Fitting a nanobody to a helix and a strand

A site made of helices beside a strand poses two chemical problems at once. Its nonpolar side chains need a partner of matching shape, while its polar groups need hydrogen bonds to replace the water that binding removes. Here that site belongs to an antibiotic biosynthesis monooxygenase from Sphingomonadales, and the binder is a nanobody. All structures and outcomes are computed predictions about the interface, not measurements.

The target sequence: MIIITGSASIAEESMAEALRIGCEHSARSRSEPGCISHNCYIDAEDRNVIRFYEQWQDMAAVQGHFAVPESQQFVGQINALADSPPKIELFRAEALDAPF

The starting nanobody: EVQLVESGGGVVQPGRSLRLSCAASGFDFDFRDMHWVRQAPGKGLEWIGNILGGLSPYYNPSLKSLVTISRDDSTNTLYLQMNSLRAEDTAIYYCAREKLGTPHHELDYWGKGTLVTVSS

Folding the sequences together gives this model.
Amino acid sequence: MIIITGSASIAEESMAEALRIGCEHSARSRSEPGCISHNCYIDAEDRNVIRFYEQWQDMAAVQGHFAVPESQQFVGQINALADSPPKIELFRAEALDAPF
Amino acid sequence: EVQLVESGGGVVQPGRSLRLSCAASGFDFDFRDMHWVRQAPGKGLEWIGNILGGLSPYYNPSLKSLVTISRDDSTNTLYLQMNSLRAEDTAIYYCAREKLGTPHHELDYWGKGTLVTVSS
Repeated sequence: MIIITGSASIAEESMAEALRIGCEHSARSRSEPGCISHNCYIDAEDRNVIRFYEQWQDMAAVQGHFAVPESQQFVGQINALADSPPKIELFRAEALDAPF
Repeated sequence: EVQLVESGGGVVQPGRSLRLSCAASGFDFDFRDMHWVRQAPGKGLEWIGNILGGLSPYYNPSLKSLVTISRDDSTNTLYLQMNSLRAEDTAIYYCAREKLGTPHHELDYWGKGTLVTVSS
């Protein structure tokens, strides 16, 4: 399993638009092959930070996701609204059972 | 142990091209966002650009026409291609690793750097 986290600092006047396109991106992405989850959030401690949390089956699914034209358009839209370059992080992960 | 080792620096004539390499070890390079940064003599750090595996690189707009960043995940190597070099491109060139777990860019590990001198 691959976990992707994303974050971007968005000016207050652009935050409504960033959230709209972010939620649309997440909704479209959930129907892609190998998507386990994809969601858009606001940082609870910084209302000018939009966040994404994604779970993908494998790296092939992630590469497919990055190649989707609508996903590339979304990345361009967020980059245009962001105050600084967006941050993306990838992790190899396995789901664990709760230890209690 | 994390290691970043830059190479390919040296003395070059103005107008020439140069390709720098950064050999990475001690971490999962494939998924790590990697940066190039330079420091001219007596100047502050200047960010050149970054590249995450599987994505296109991002560049400092002032350098975008002069540089190309690439990576080879099979050899854990980061590259910087520089073209049409000028005397003002004389600097120590560093590769650096993006820190995980923060919402902002932060570089947690740096190579020792490689010196590029552009001189007639």

Numbering runs sequentially along each chain, without an antibody scheme. Edits are always in the binder, whose CDR1, CDR2 and CDR3 loops face the site. Each candidate is built on and compared with the baseline, the best design so far.

Candidate 1 is D28P/L100P/H104Y. Asp28 forms a salt bridge with target Arg92, Leu100 rests on target Glu89 and Phe91, and His104 makes a backbone hydrogen bond to target Lys87. Predicted affinity falls. The binder cannot be placed reliably, perhaps because the prolines restrict its loops.

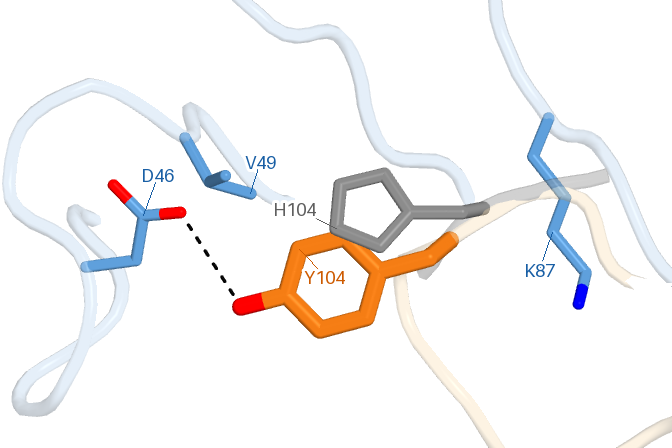
H104Y near target Asp46, Val49 and Lys87, with the old side chain gray, the new one orange and target residues blue. Each close-up shows one of several predicted models, with close polar atoms joined by dashes; the text counts only contacts that most of the models share.

Candidate 2, F31W/L55F/T102W, enlarges three residues. Phe31 lies against target Met59, Leu90 and Arg92, Leu55 meets target Phe66, and Thr102 hydrogen-bonds to target Lys87. The modelled interaction gets much weaker. No dependable structure emerges, so crowding is only a guess.

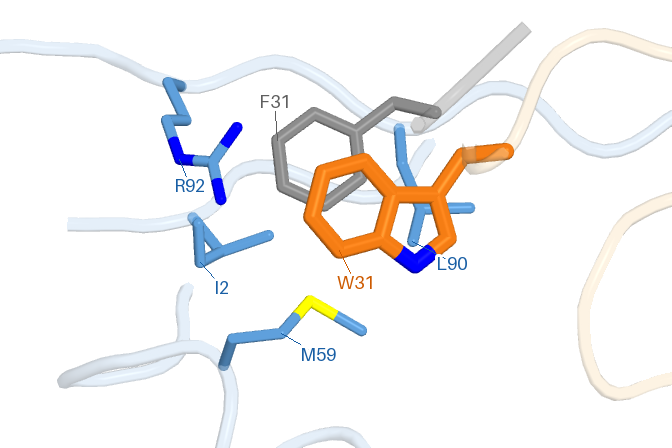
F31W with target Met59, Leu90 and Arg92.

Candidate 3 is L55Y/H105V. Leu55 touches target Phe66, while His105 hydrogen-bonds to the target backbone at Pro85 and Pro86 and leans on Pro85 and Lys87. The pair is predicted to be damaging. Its placement is uncertain, but valine's side chain cannot supply histidine's hydrogen bonds.

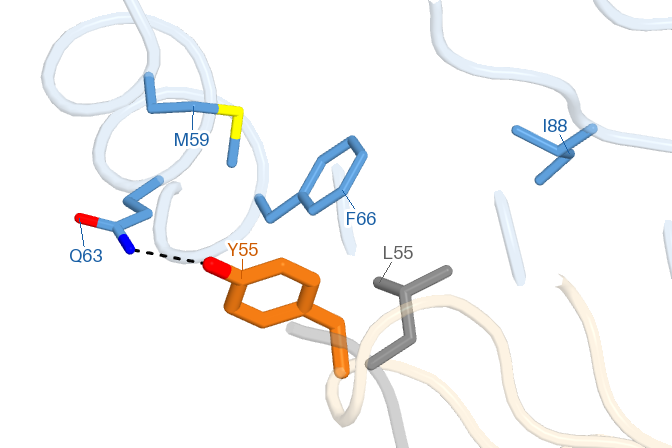
L55Y with target Met59, Gln63, Phe66 and Ile88.

Candidate 4, D28Q/L100I, removes the charge facing target Arg92 and reshapes the leucine on target Glu89 and Phe91. The edits are predicted to be tolerated, and the baseline stays. Gln28 only grazes Arg92, Ile100 keeps Glu89, and binder Tyr58 gains target Val75. The salt bridge seems dispensable, unless the new contact compensates.

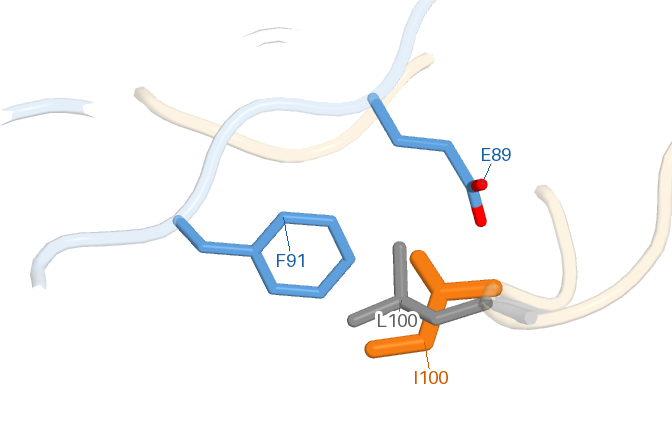
L100I beside target Glu89 and Phe91.

Candidate 5, L52M/T102P, alters the leucine covering target Ile88 and Leu90 and the threonine bonded to target Lys87. Predicted affinity falls sharply, and the geometry is unresolved. Proline lacks both a backbone NH and a hydroxyl, which may disrupt pairing with the strand.

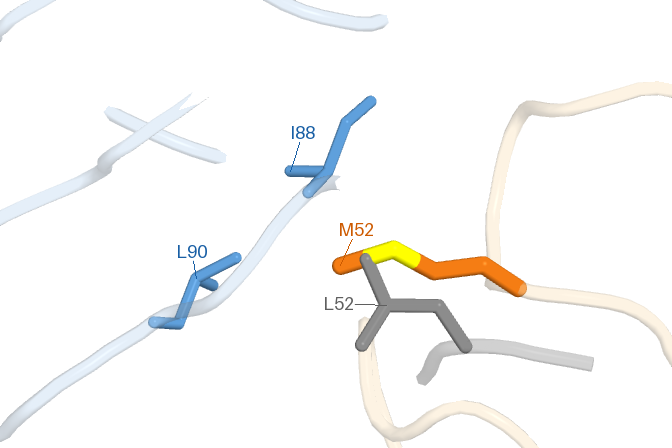
L52M beside target Ile88 and Leu90.

In candidate 6, L55Y/K99N, the old leucine contacts target Phe66 and the old lysine makes a backbone hydrogen bond to target Lys87. The modelled interaction gets weaker, with no trustworthy arrangement. Tyr55 recurs from candidate 3 and may fit poorly, though neither candidate isolates it.

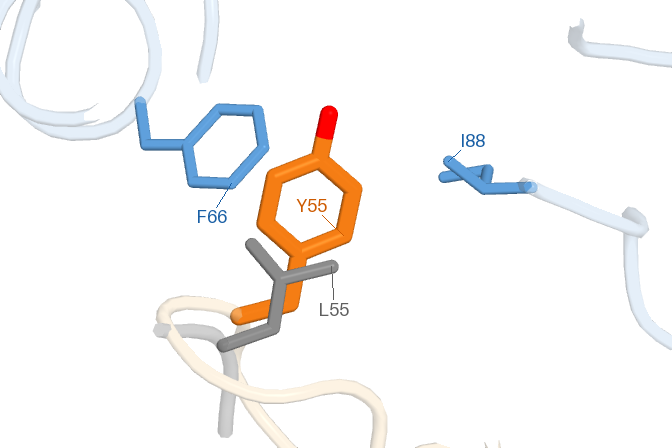
L55Y beside target Phe66 and Ile88.

Candidate 7, F31P/L100F, removes the ring on target Met59, Leu90 and Arg92 and adds one where leucine meets target Glu89 and Phe91. This is predicted to be damaging. The new contacts are unknown, but proline offers less surface than Phe31.

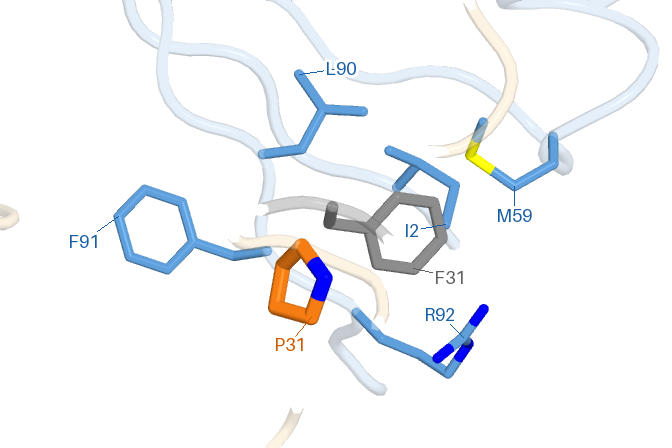
F31P with target Met59, Leu90, Phe91 and Arg92.

Candidate 8, D28Y/D30M, replaces two CDR1 acids, the first paired with target Arg92 and the second just brushing it. Predicted affinity falls, without a reliable structure to explain why. Since candidate 4 tolerates a neutral residue 28, losing the salt bridge is probably not the whole cause.

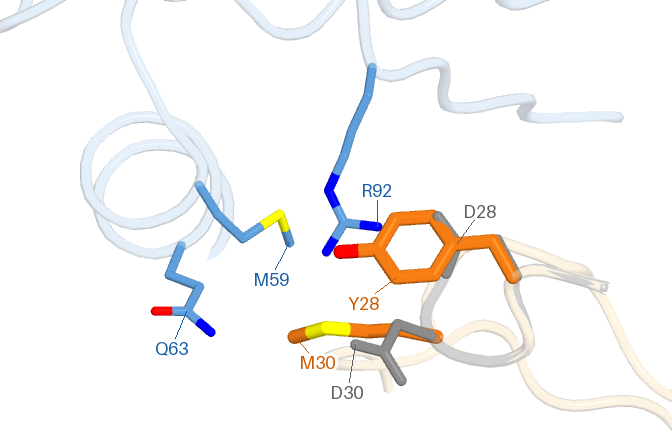
D28Y/D30M laid onto the earlier design's pose, near target Met59, Gln63 and Arg92.

Candidate 9 is L55I/Y58F, both in CDR2. Leu55 sits on target Phe66, and Tyr58 scarcely reaches target Asn79. The modelled interaction gets much stronger, and this becomes the baseline. Ile55 meets target Phe66 and Val75, while Phe58 settles against target Asn79, Ser84, Pro85 and Pro86. Without a hydroxyl that needs a partner, the ring can plausibly nestle into this loop, although Ile55 may contribute too. The gain comes despite losses that include binder Asp28's salt bridge.

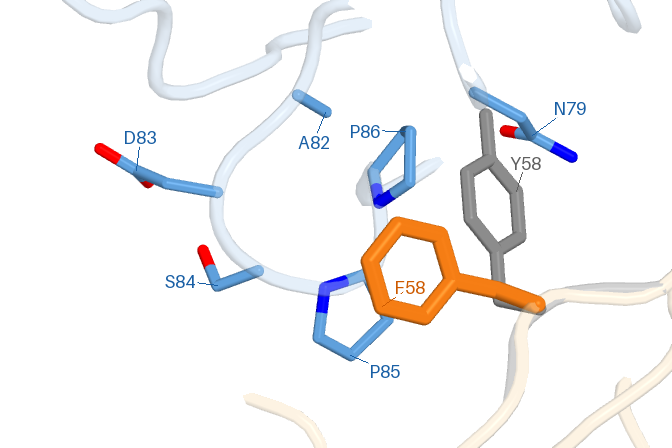
Y58F, with the old binder laid onto the new pose, beside target Asn79 and Ala82 through Pro86.

Candidate 10 is N50I/G53L. Asn50 has only marginal contact with target Pro85, as does Gly53 with target Phe66. Predicted affinity rises, and both edits enter the baseline. Ile50 remains peripheral, whereas Leu53 reaches target Phe66 and Ile88, suggesting that it fills a nonpolar gap. Nearby, binder Leu52 trades target Ile88 for Pro86, and binder Ser56 gains a hydrogen bond to target Asn79.

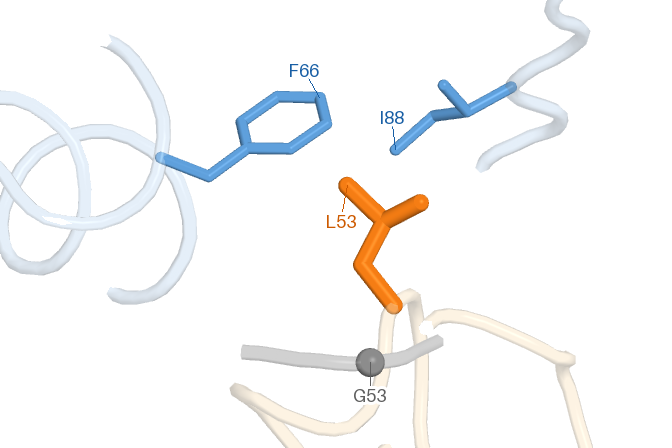
G53L beside target Phe66 and Ile88.

Candidate 11, I50N/L52W/I55L, restores two starting residues and enlarges a third. Ile50 skims target Pro85, Leu52 touches target Pro86, and Ile55 touches target Gln72. The combination is predicted to be advantageous and becomes the baseline. Trp52 spans target Phe66, Ile88 and Leu90, Leu55 meets target Phe66, Gln72 and Val75, and binder Phe31 regains target Met59 and Leu90. The broad indole probably helps by covering nonpolar surface between helix and strand. Asn50 stays marginal.

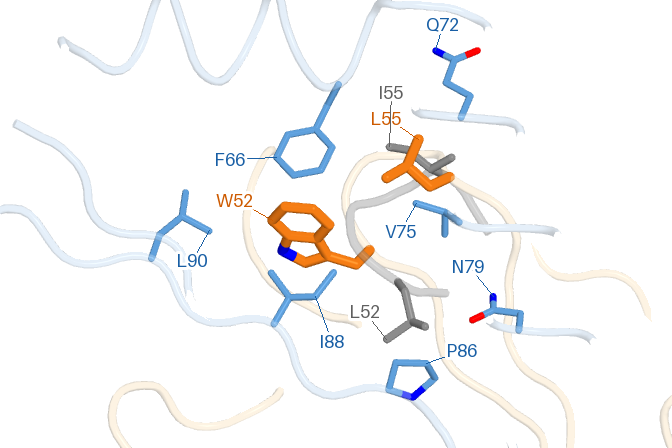
L52W/I55L with target Phe66, Gln72, Val75, Ile88 and Leu90.

Candidate 12 is W52Y/F58Y. Trp52 covers target Phe66, Ile88 and Leu90, and Phe58 lies on target Asn79 and the following loop. Predicted affinity falls steeply. The binder shifts, with Tyr52 hydrogen-bonding to the Leu90 backbone but leaving Phe66, and Tyr58 losing target Ala82 and Ser84. The added bond apparently cannot repay the lost packing.

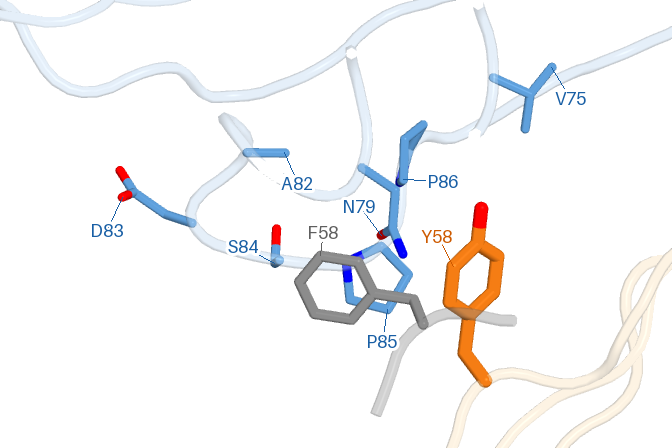
F58Y with target Val75, Asn79 and Ala82 through Pro86.

Candidate 13 is F31Y/S56T/T102S. Phe31 now touches target Met59, Gln63 and Leu90, while Ser56 and Thr102 make backbone hydrogen bonds to target Asn79 and Lys87, respectively. The modelled interaction gets far weaker. Yet both bonds persist, Tyr31 hydrogen-bonds to Gln63, and Thr56 adds target Gly76. The contacts do not explain this loss.

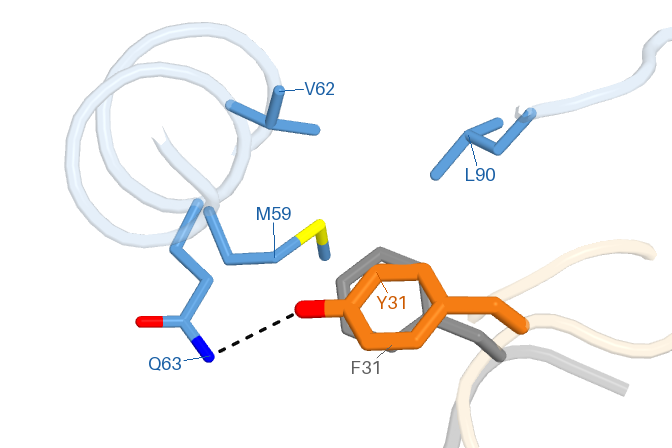
F31Y with target Met59, Val62, Gln63 and Leu90.

Candidate 14, F31Y/H104Y/L107F, changes the same ring, the histidine bonded to target Lys87, and a leucine with no consistent target contact. Predicted affinity falls. Both tyrosines keep their predecessors' contacts, but binder Trp52 loses target Leu90, so the cost may be indirect.

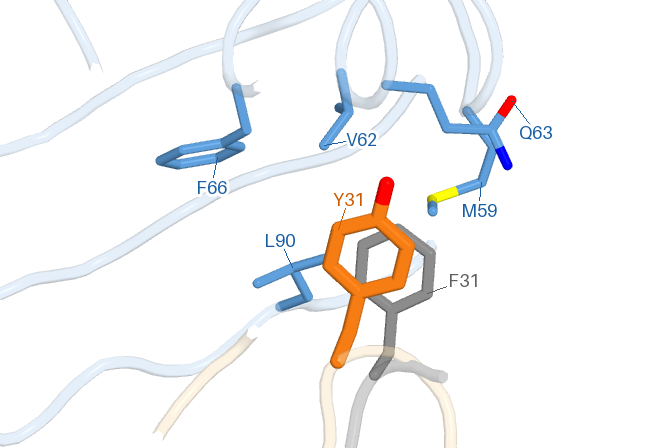
F31Y with target Met59, Gln63, Phe66 and Leu90.

Candidate 15, F31K/T102G/H105I, replaces the ring on target Met59, Gln63 and Leu90 and two residues bonding along target Pro85 to Lys87. It is predicted to be severely damaging. No clear binding arrangement results; charge near nonpolar surface, a looser loop and lost histidine bonds could each contribute.

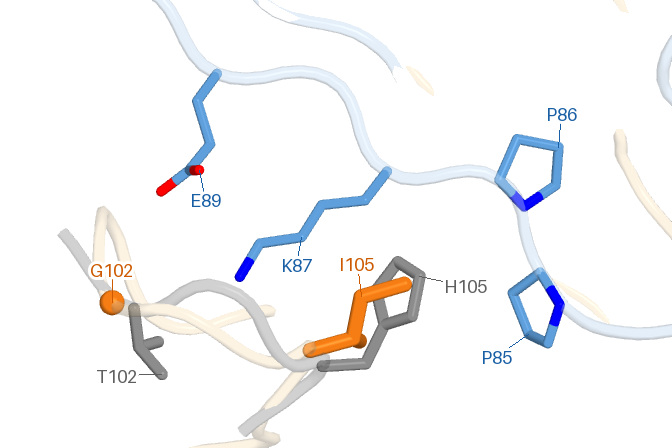
H105I/T102G beside target Pro85, Pro86, Lys87 and Glu89.

Candidate 16 is N50R/W52F/K99G. Asn50 and Lys99 lightly contact target Pro85 and Lys87, respectively, and Trp52 bridges target Phe66, Ile88 and Leu90. The modelled interaction weakens greatly. With the binder's position uncertain, a bulky charge, a smaller ring and added flexibility all remain possible causes.

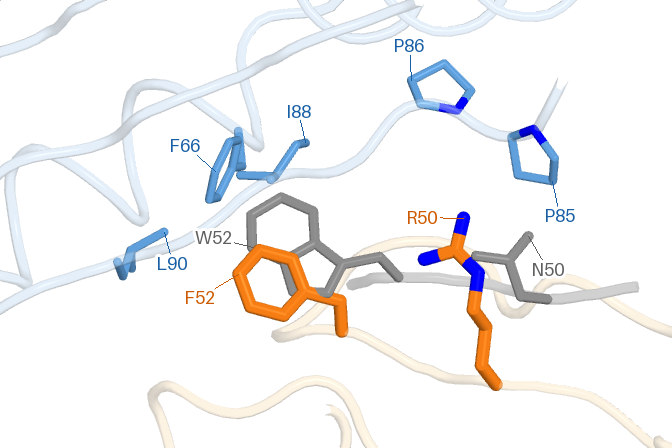
W52F/N50R with target Phe66, Pro85, Pro86, Ile88 and Leu90.

Candidate 17, N50Y/P103Q, edits two fringe residues, Asn50 near target Pro85 and Pro103 near target Lys87 and Glu89. A large fall in predicted affinity follows. Tyr50 presses on Pro85 and hydrogen-bonds to the backbone of target Pro86, but binder Thr102 loses its backbone bond to Lys87. The new ring may be displacing CDR3.

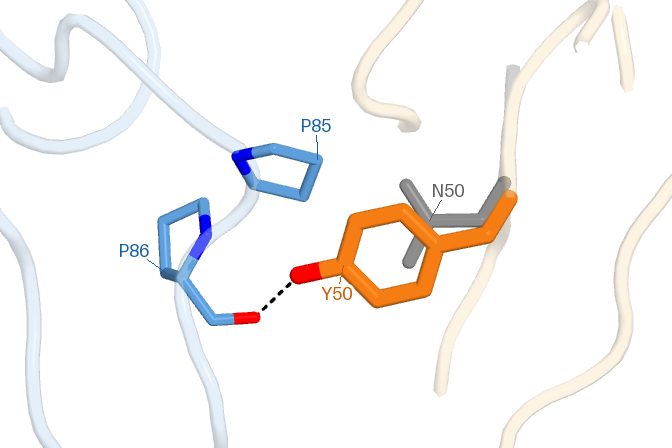
N50Y beside target Pro85 and Pro86.

Candidate 18, F31P/T102L, changes the ring against target Met59, Gln63 and Leu90 and the threonine bonded to target Lys87. The pair is predicted to be highly damaging. No contacts can be assigned securely, though disturbing CDR1 and CDR3 together is a plausible cause.

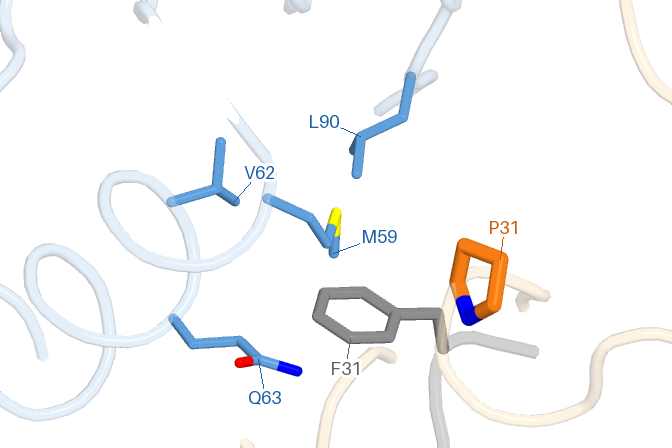
F31P with target Met59, Val62, Gln63 and Leu90.

Candidate 19 is W52F/S56Q/P103Q. Trp52 covers target Phe66, Ile88 and Leu90, Ser56 bonds to target Asn79, and Pro103 grazes target Lys87 and Glu89. The modelled interaction gets weaker. Gln56 keeps the backbone bond and adds target Gly76, but Phe52 misses Leu90, suggesting that the smaller ring covers too little.

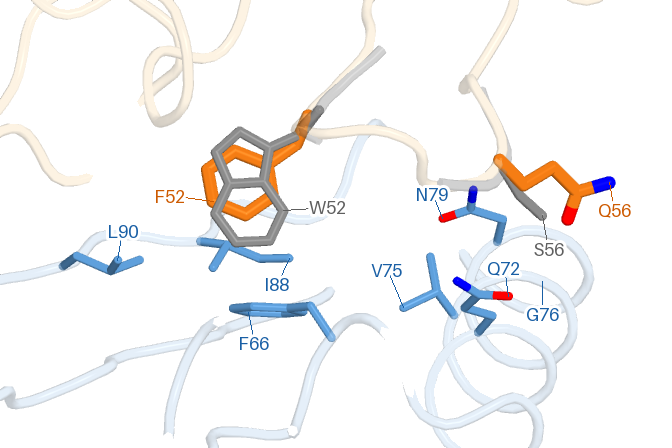
W52F/S56Q with target Phe66, Gly76, Asn79, Ile88 and Leu90.

The best design is candidate 11, which differs from the start by L52W/G53L/Y58F. Its interface is confidently modelled, and its predicted affinity is far higher than the start's.

Its sequence: EVQLVESGGGVVQPGRSLRLSCAASGFDFDFRDMHWVRQAPGKGLEWIGNIWLGLSPFYNPSLKSLVTISRDDSTNTLYLQMNSLRAEDTAIYYCAREKLGTPHHELDYWGKGTLVTVSS

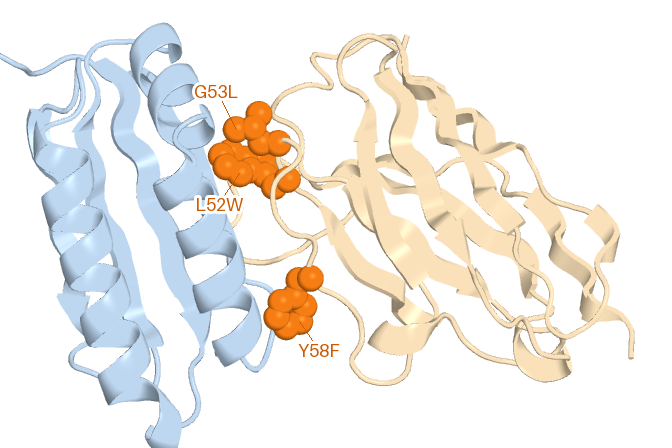
The whole final complex, with the target pale blue, the binder pale orange and side chains that differ from the start as orange spheres.

For this target, the predictions favor a well-fitted nonpolar CDR2: a broad aromatic at 52 across target Phe66, Ile88 and Leu90, aliphatic residues at 53 and 55 around Phe66, and phenylalanine at 58 against target Asn79 and the loop through Pro86. Binder Phe31 extends this cover to target Met59, and framework Trp47 rests on target Pro85.

They also favor keeping the polar anchors. Binder Ser56 and Pro57 make backbone hydrogen bonds to target Asn79, and binder Thr102 and His104 do so to target Lys87. Binder Glu98 pairs with that lysine's charge, and binder His105 bonds to the target backbone at Pro85 and Pro86. The salt bridge to target Arg92 appears optional.

The predictions disfavor replacing binder Phe31, Thr102 or His105, putting tyrosine at 55 or 58, shrinking the ring at 52, and placing arginine or tyrosine at 50. Because every candidate combines edits, each of these preferences is an inference from the combinations.